# Swapping residues in an antibody Fv against a BetI-type repressor protein

The target was the BetI-type transcriptional repressor C-terminal domain-containing protein from Petrachloros mirabilis.

Target sequence: MYCLRTEIGAPPEEIMQSERLQNAHSAGWAMLLTFLPLDPERQTLLRVWVAFLGYAIGRPELMAEHQRSAAELRSQLIAELEALQQEQQVRADIDPRVEANALLALVNGLGLDFLIQSQALSPVQQTQVVQRYVEGLK

Starting Fv, numbered sequentially along each chain: VH: EVQLVESGGGLIQPGGSLRLSCAASGLTFSEYYMSWVRQAPGKGLEWVSVLLPGGNTYYAGSVKGRFTISRDNSKNTLYLQMNSLRAEDTAVYYCARSETPFFFKVWGQGTTVTVSS VL: DIQMTQSPSSLSASVGDRVTITCRASQSIIFFLNWYQQKPGKAPKLLIYAASGLQSGVPSRFSGSGSGTDFTLTISSLQPEDFATYYCQQFNFSFSYTFGPGTKVDIK

All structures and binding effects described here were predicted from computer-generated complexes, and none was measured.

## Design 1: VH P101E with VL Y49K and A50T

The predicted effect of these swaps was strongly unfavorable for binding. Originally, VH Pro101 rested against target Trp49 and Phe52, VL Tyr49 lay along target Glu41, Thr44 and Leu45, and VL Ala50 grazed the same helix. The variant could not be placed reliably, so the cause was unclear, although a charge beside two aromatic rings may have been costly. The starting Fv remained the parent sequence.

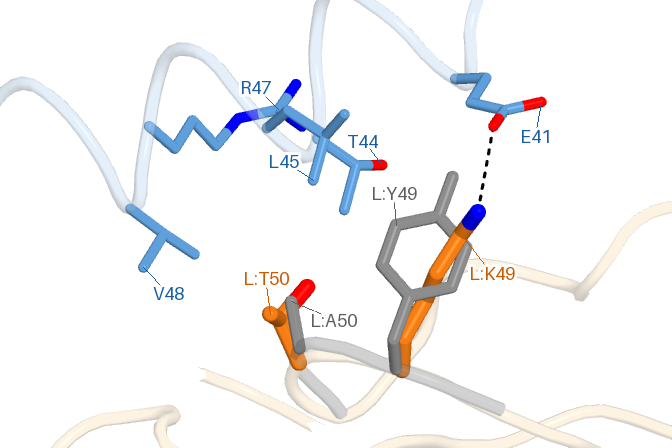
VL Y49K and A50T near target Glu41, Thr44 and Val48, with old side chains gray, new ones orange and target residues blue. Dashes in these pictures mark polar contacts in a single prediction; only those that persist from model to model count as bonds in the text.

## Design 2: VH E31K, L52F and P53S

With these swaps introduced, predicted affinity rose. VH Ser53 made a hydrogen bond to target Arg68 that proline's side chain could not offer, while VH Phe52 leaned on target Glu65 as leucine had. VH Lys31 made no lasting contact, giving up a salt bridge to target Arg5 but removing a negative charge near target Glu72. The new bond or the reduced repulsion may explain the gain. This became the parent sequence.

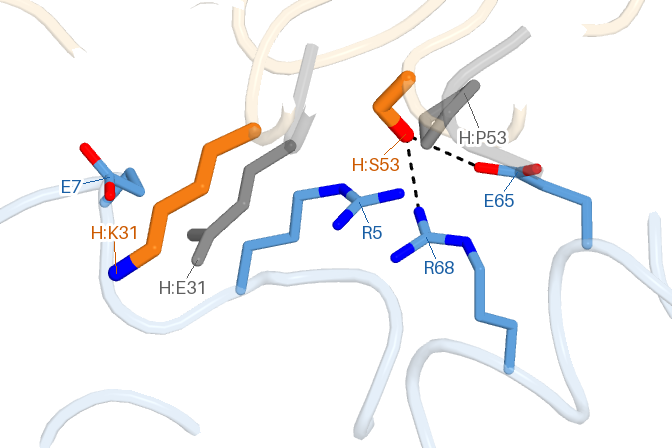
VH P53S and E31K with target Arg5, Glu65 and Arg68.

## Design 3: VH S53Q with VL F31I, F32M and F93I

This combination badly hurt predicted binding. It replaced the serine bonded to target Arg68 and removed three rings, including VL Phe31 against target Arg47 and Val48, and VL Phe93 against target Ala51, Phe52 and Tyr55. Losing so much aromatic surface at once may have been too much, but no dependable structure emerged to show it.

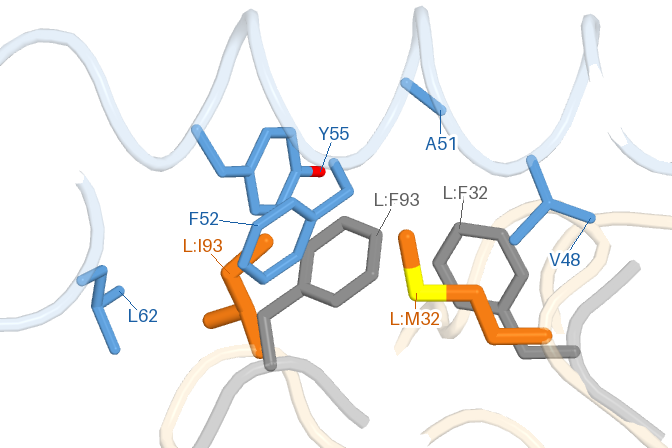
VL F93I and F32M beside target Val48, Ala51, Phe52 and Tyr55.

## Design 4: VH Y33F, G54R and T100I with VL Y49L

Following these swaps, the Fv was predicted to bind about as strongly as before. VH Phe33, lacking a hydroxyl, traded a hydrogen bond to target Glu65 for contact with target Leu4. VH Ile100 reached target Trp49, and VL Leu49 preserved the tyrosine's packing. VH Arg54 met target Glu65 but brought positive charge near target Arg68. Gains and losses may have cancelled, and the parent sequence was kept.

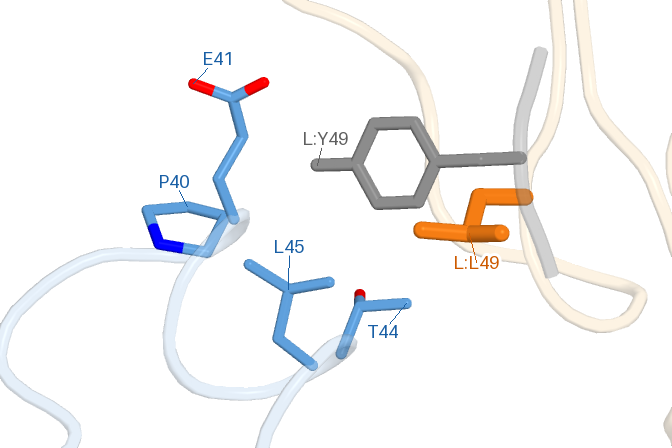
VL Y49L beside target Glu41, Thr44 and Leu45.

## Design 5: VH Y32F, N56D and P101R with VL F93D

The computed effect on binding was unfavorable. VL Asp93 lost the ring's packing against target Ala51, Phe52 and Tyr55, a patch probably ill suited to a carboxylate. VH Phe32 dropped a hydrogen bond to target Glu7, and VH Asp56 sat near the similarly charged target Glu65. VH Arg101 did reach target Phe52 and Glu65, but the whole Fv shifted, making individual effects hard to separate.

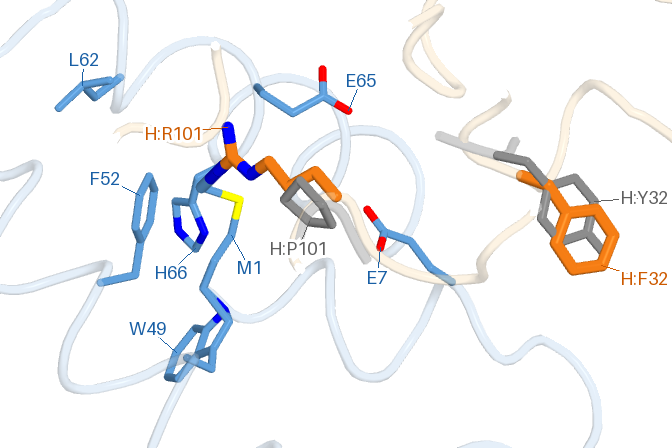
VH P101R and Y32F with target Glu7, Trp49, Phe52 and Glu65.

## Design 6: VH F52L with VL Y49R and F93V

With this trio in place, modelled affinity fell. VL Arg49 formed a salt bridge with target Glu41, and VH Leu52 stayed against target Glu65. The smaller VL Val93 retained target Phe52 and Tyr55 while exchanging Ala51 for Leu62. These contacts did not readily explain the decline.

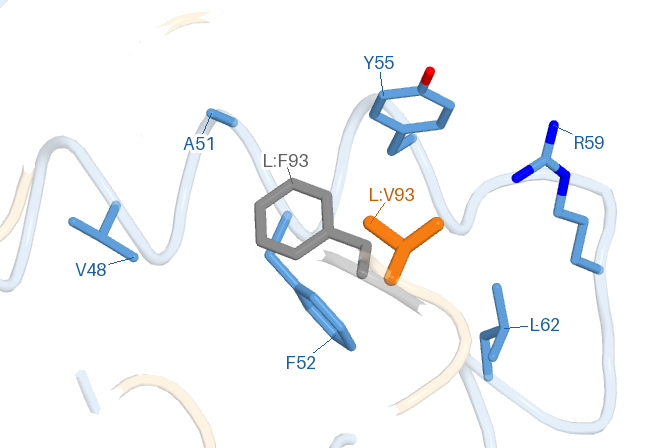
VL F93V among target Ala51, Phe52, Tyr55 and Leu62.

## Design 7: VH F52L and G54L with VL Y49R

These swaps helped predicted binding. Where glycine had only skimmed the surface, VH Leu54 settled against target Ala64, Glu65 and Arg68, with a backbone hydrogen bond to Glu65. Long charged side chains have hydrocarbon stems that leucine can cover. VH Leu52 kept its contact, and VL Arg49 again paired with target Glu41.

Design 6 shared two of these swaps, so the difference lay in adding VH Leu54, keeping VL Phe93, or both. This became the parent sequence.

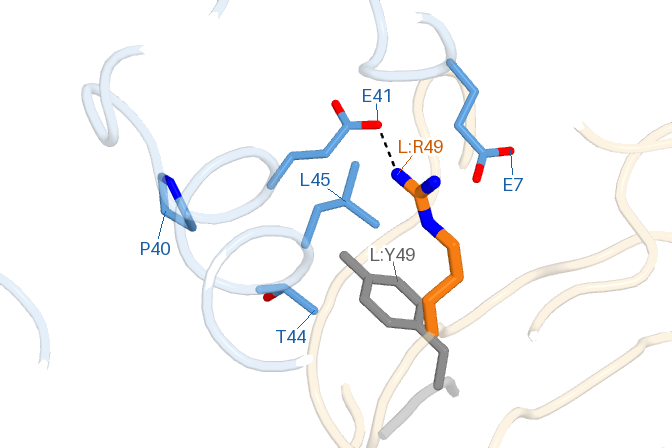
VL Y49R beside target Glu41, Thr44 and Leu45.

## Design 8: VH F102V with VL I30Q, N92S and F93V

Following these changes, the Fv was expected to bind more strongly. VH Val102 gave up the ring's contacts with target Val48 and Trp49, kept Phe52 and picked up Leu4. Its neighbor VH Pro101 also reached target Phe52, suggesting that a smaller residue let the loop fit better.

VL Val93 held all of phenylalanine's partners, including target Ala51, which it had lost in design 6. VL Ser92 only brushed target Phe52, and VL Gln30 had no stable partner. No swap could be credited alone, and all four entered the parent sequence.

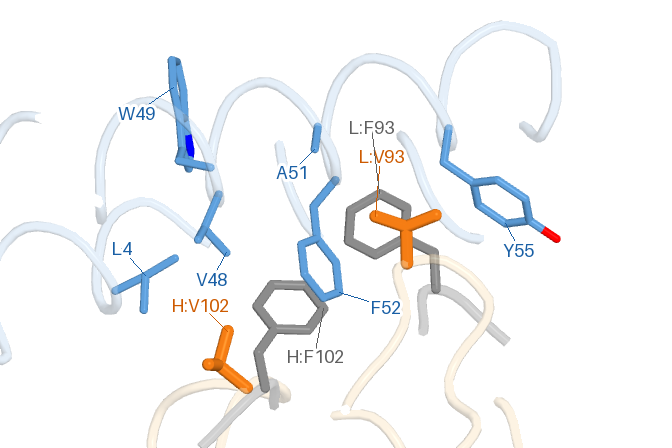
VL F93V and VH F102V with target Leu4, Ala51, Phe52 and Tyr55.

## Design 9: VH Y33D, L54E and K105N with VL S94D

The modelled effect on binding was severely unfavorable. In the parent sequence, VH Tyr33 and Leu54 engaged target Glu65, VH Lys105 formed a salt bridge with target Glu7, and VL Ser94 touched target Tyr55. No convincing complex was found. Adding three acids and removing a lysine plausibly set up repulsion with those glutamates.

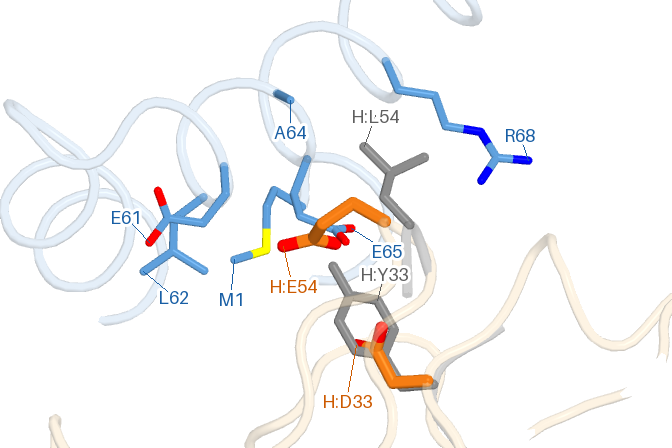
VH L54E and Y33D, laid onto the parent's pose, near target Glu61, Glu65 and Arg68.

## Design 10: VL F31Y, S94V and F95M

With these swaps made, predicted affinity dropped. VL Tyr31 lost phenylalanine's hold on target Thr44, Arg47 and Val48, perhaps because the added hydroxyl fitted poorly. VL Met95 kept target Leu62 but let go of Phe52. VL Val94 picked up that ring, apparently without making up the difference.

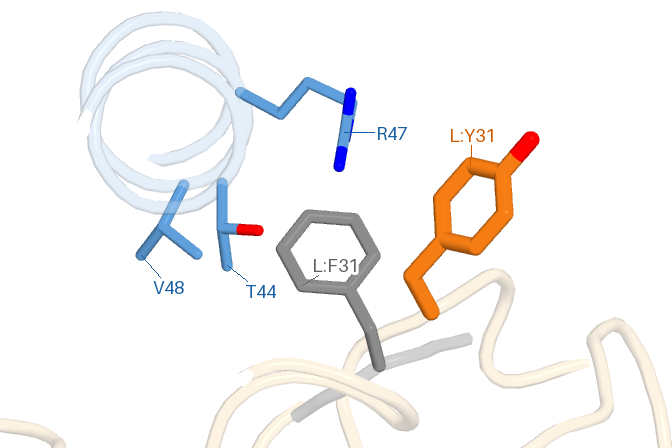
VL F31Y beside target Thr44, Arg47 and Val48.

## Design 11: VH Y33F, L52N and Y58V

This set was predicted to hurt binding greatly. It removed the VH Tyr33 hydroxyl bonded to target Glu65, replaced the VH Leu52 resting on that glutamate with a polar residue, and shrank VH Tyr58 near target Leu62. The variant's placement was uncertain. VH Y33F had also appeared in the neutral design 4, so blame could not simply go to the missing hydroxyl.

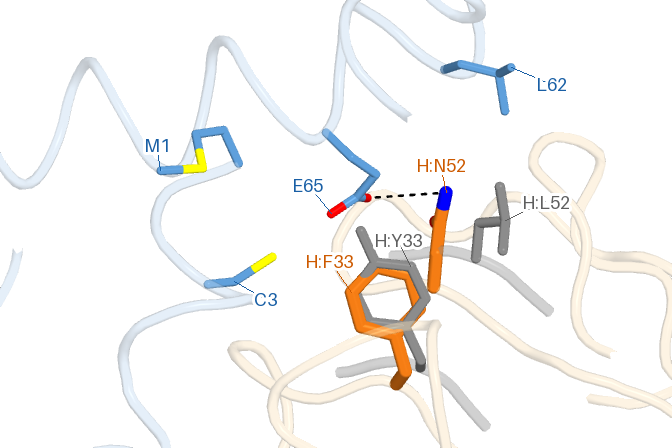
VH Y33F and L52N near target Leu62 and Glu65.

## Design 12: VH Y33F and L54F with VL R49E and F95H

After these swaps, the Fv was computed to bind far more weakly. VL R49E reversed the charge that had paired with target Glu41, a likely source of repulsion. The VH swaps altered two partners of target Glu65, and polar histidine replaced VL Phe95, which had covered target Phe52 and Leu62. Without a trustworthy pose, each remained only a suspect.

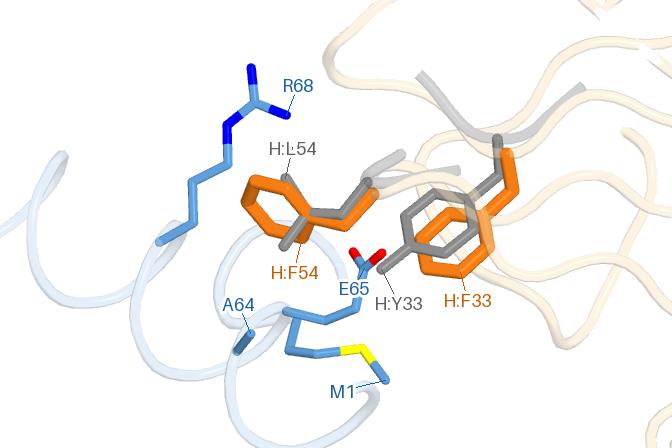
VH L54F and Y33F, laid onto the parent's pose, near target Ala64, Glu65 and Arg68.

## Design 13: VL F32Y, A50M and L54R

The predicted effect was roughly neutral for binding. The longer VL Met50 reached across target Thr44, Leu45 and Val48, but VL Tyr32 loosened from target Val48 and Ala51, and VL Phe91 also lost target Val48. VL Arg54 found no steady partner. Packing seemed merely redistributed, and the swaps were not kept.

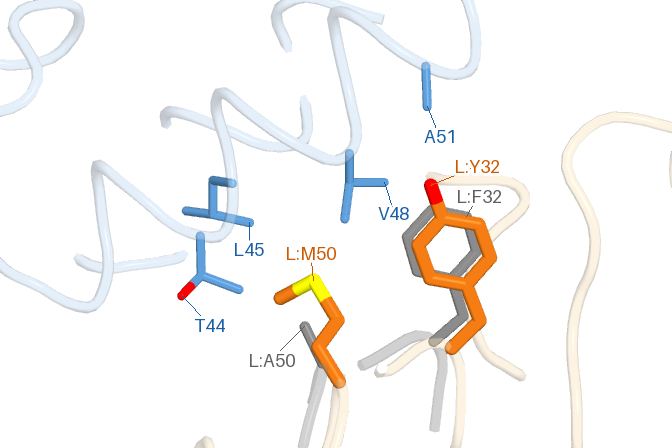
VL A50M and F32Y along target Thr44, Leu45, Val48 and Ala51.

## Design 14: VH K31L and S53P with VL R49Y

With these introduced, computed affinity held about steady. VL Tyr49 exchanged the salt bridge to target Glu41 for packing against target Ile8 and Leu45. VH Pro53 likewise replaced hydrogen bonds to target Glu65 with packing against Glu65 and Arg68, while VH Leu31 stayed peripheral. Nonpolar contact apparently could stand in for the polar bonds. The parent sequence was unchanged.

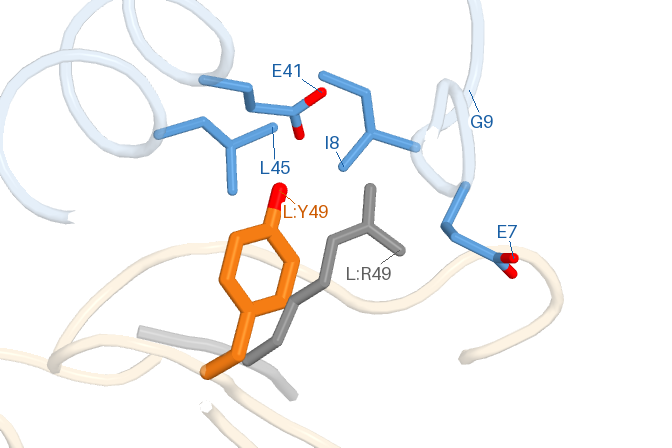
VL R49Y with target Ile8, Glu41 and Leu45.

## Design 15: VH K105R with VL F32S and F91M

These changes hurt modelled binding. VH Arg105 preserved the salt bridge to target Glu7, which made the lost rings the likelier cause. VL Ser32 was seemingly too short to cover target Val48 and Ala51, and VL Met91 kept target Phe52 but lost Val48.

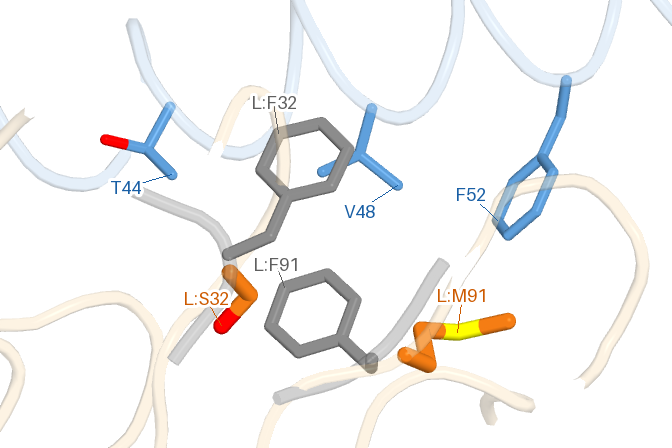
VL F32S and F91M near target Thr44, Val48 and Phe52, with the parent laid onto the new pose.

## Design 16: VH L52A with VL L54V and S94T

Following these swaps, the Fv was expected to bind more weakly. VH Ala52 scarcely reached target Glu65, where leucine and phenylalanine had both packed. VL Thr94 still met target Tyr55 and VL Val54 still only grazed target Glu41, so lost bulk at VH 52 was the most plausible explanation.

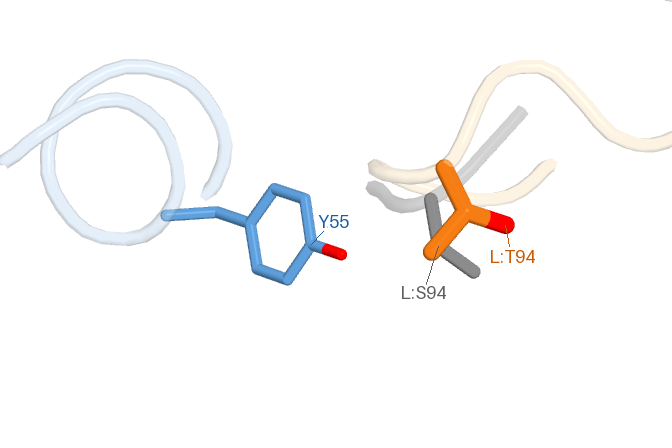
VL S94T beside target Tyr55.

## Design 17: VH E99Y and T100W with VL F95T

The predicted effect on binding was highly unfavorable. VH Tyr99 replaced a like-charge encounter with packing against target Glu7, and VH Trp100 reached target Phe52 and His66 instead of Leu4. However, the Fv shifted, VL Thr95 lost target Phe52 and Leu62, and VH Val102 also left target Phe52. The bulky newcomers may have displaced more useful contacts than they made.

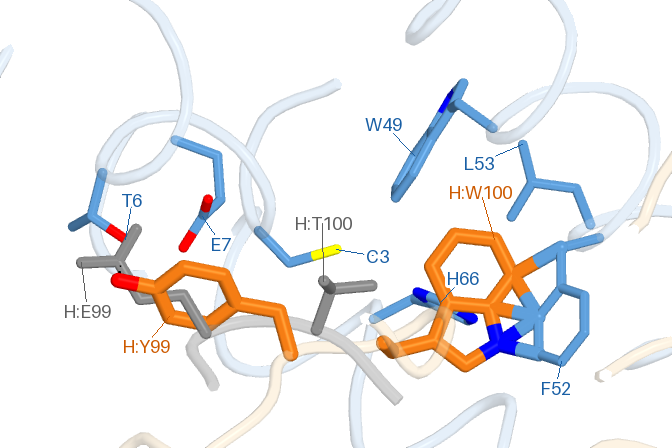
VH E99Y and T100W near target Glu7, Phe52 and His66, with the parent laid onto the new pose.

## The resulting Fv

Design 8 was the best overall, with predicted binding far better than the start and a moderately confident interface. It carried VH E31K, P53S, G54L and F102V, plus VL I30Q, Y49R, N92S and F93V.

Final sequence: VH: EVQLVESGGGLIQPGGSLRLSCAASGLTFSKYYMSWVRQAPGKGLEWVSVLLSLGNTYYAGSVKGRFTISRDNSKNTLYLQMNSLRAEDTAVYYCARSETPVFFKVWGQGTTVTVSS VL: DIQMTQSPSSLSASVGDRVTITCRASQSIQFFLNWYQQKPGKAPKLLIRAASGLQSGVPSRFSGSGSGTDFTLTISSLQPEDFATYYCQQFSVSFSYTFGPGTKVDIK

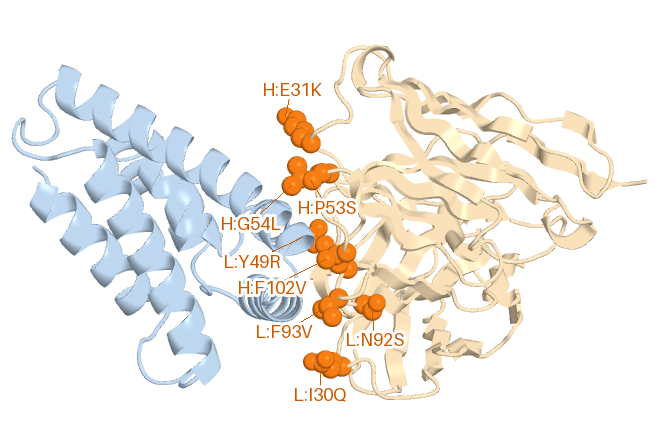
The final complex, with the target pale blue, the binder pale orange and side chains that differ from the start as orange spheres.

## What this target wants from a binder

The predictions favored nonpolar cover over target Val48, Ala51, Phe52, Tyr55 and Leu62. Phenylalanines at VL 31, 32, 91 and 95 supplied much of it, alongside the compact VL Val93, VH Pro101 and VH Val102.

Around target Glu65 and Arg68, they favored substantial hydrophobic side chains at VH 52 and 54, supported by hydrogen bonds from VH Tyr33 and Ser53. Positive residues at VH 105 and VL 49 complemented target Glu7 and Glu41, though a design with VL Tyr49 and VH Pro53 did about as well.

Because swaps came in groups, the cautions are inferences. The predictions argued against adding acids near the target's glutamates or aromatic patch, stripping several VL rings together, trimming VH 52 to alanine, and crowding VH 99 and 100 with large rings while giving up VL Phe95.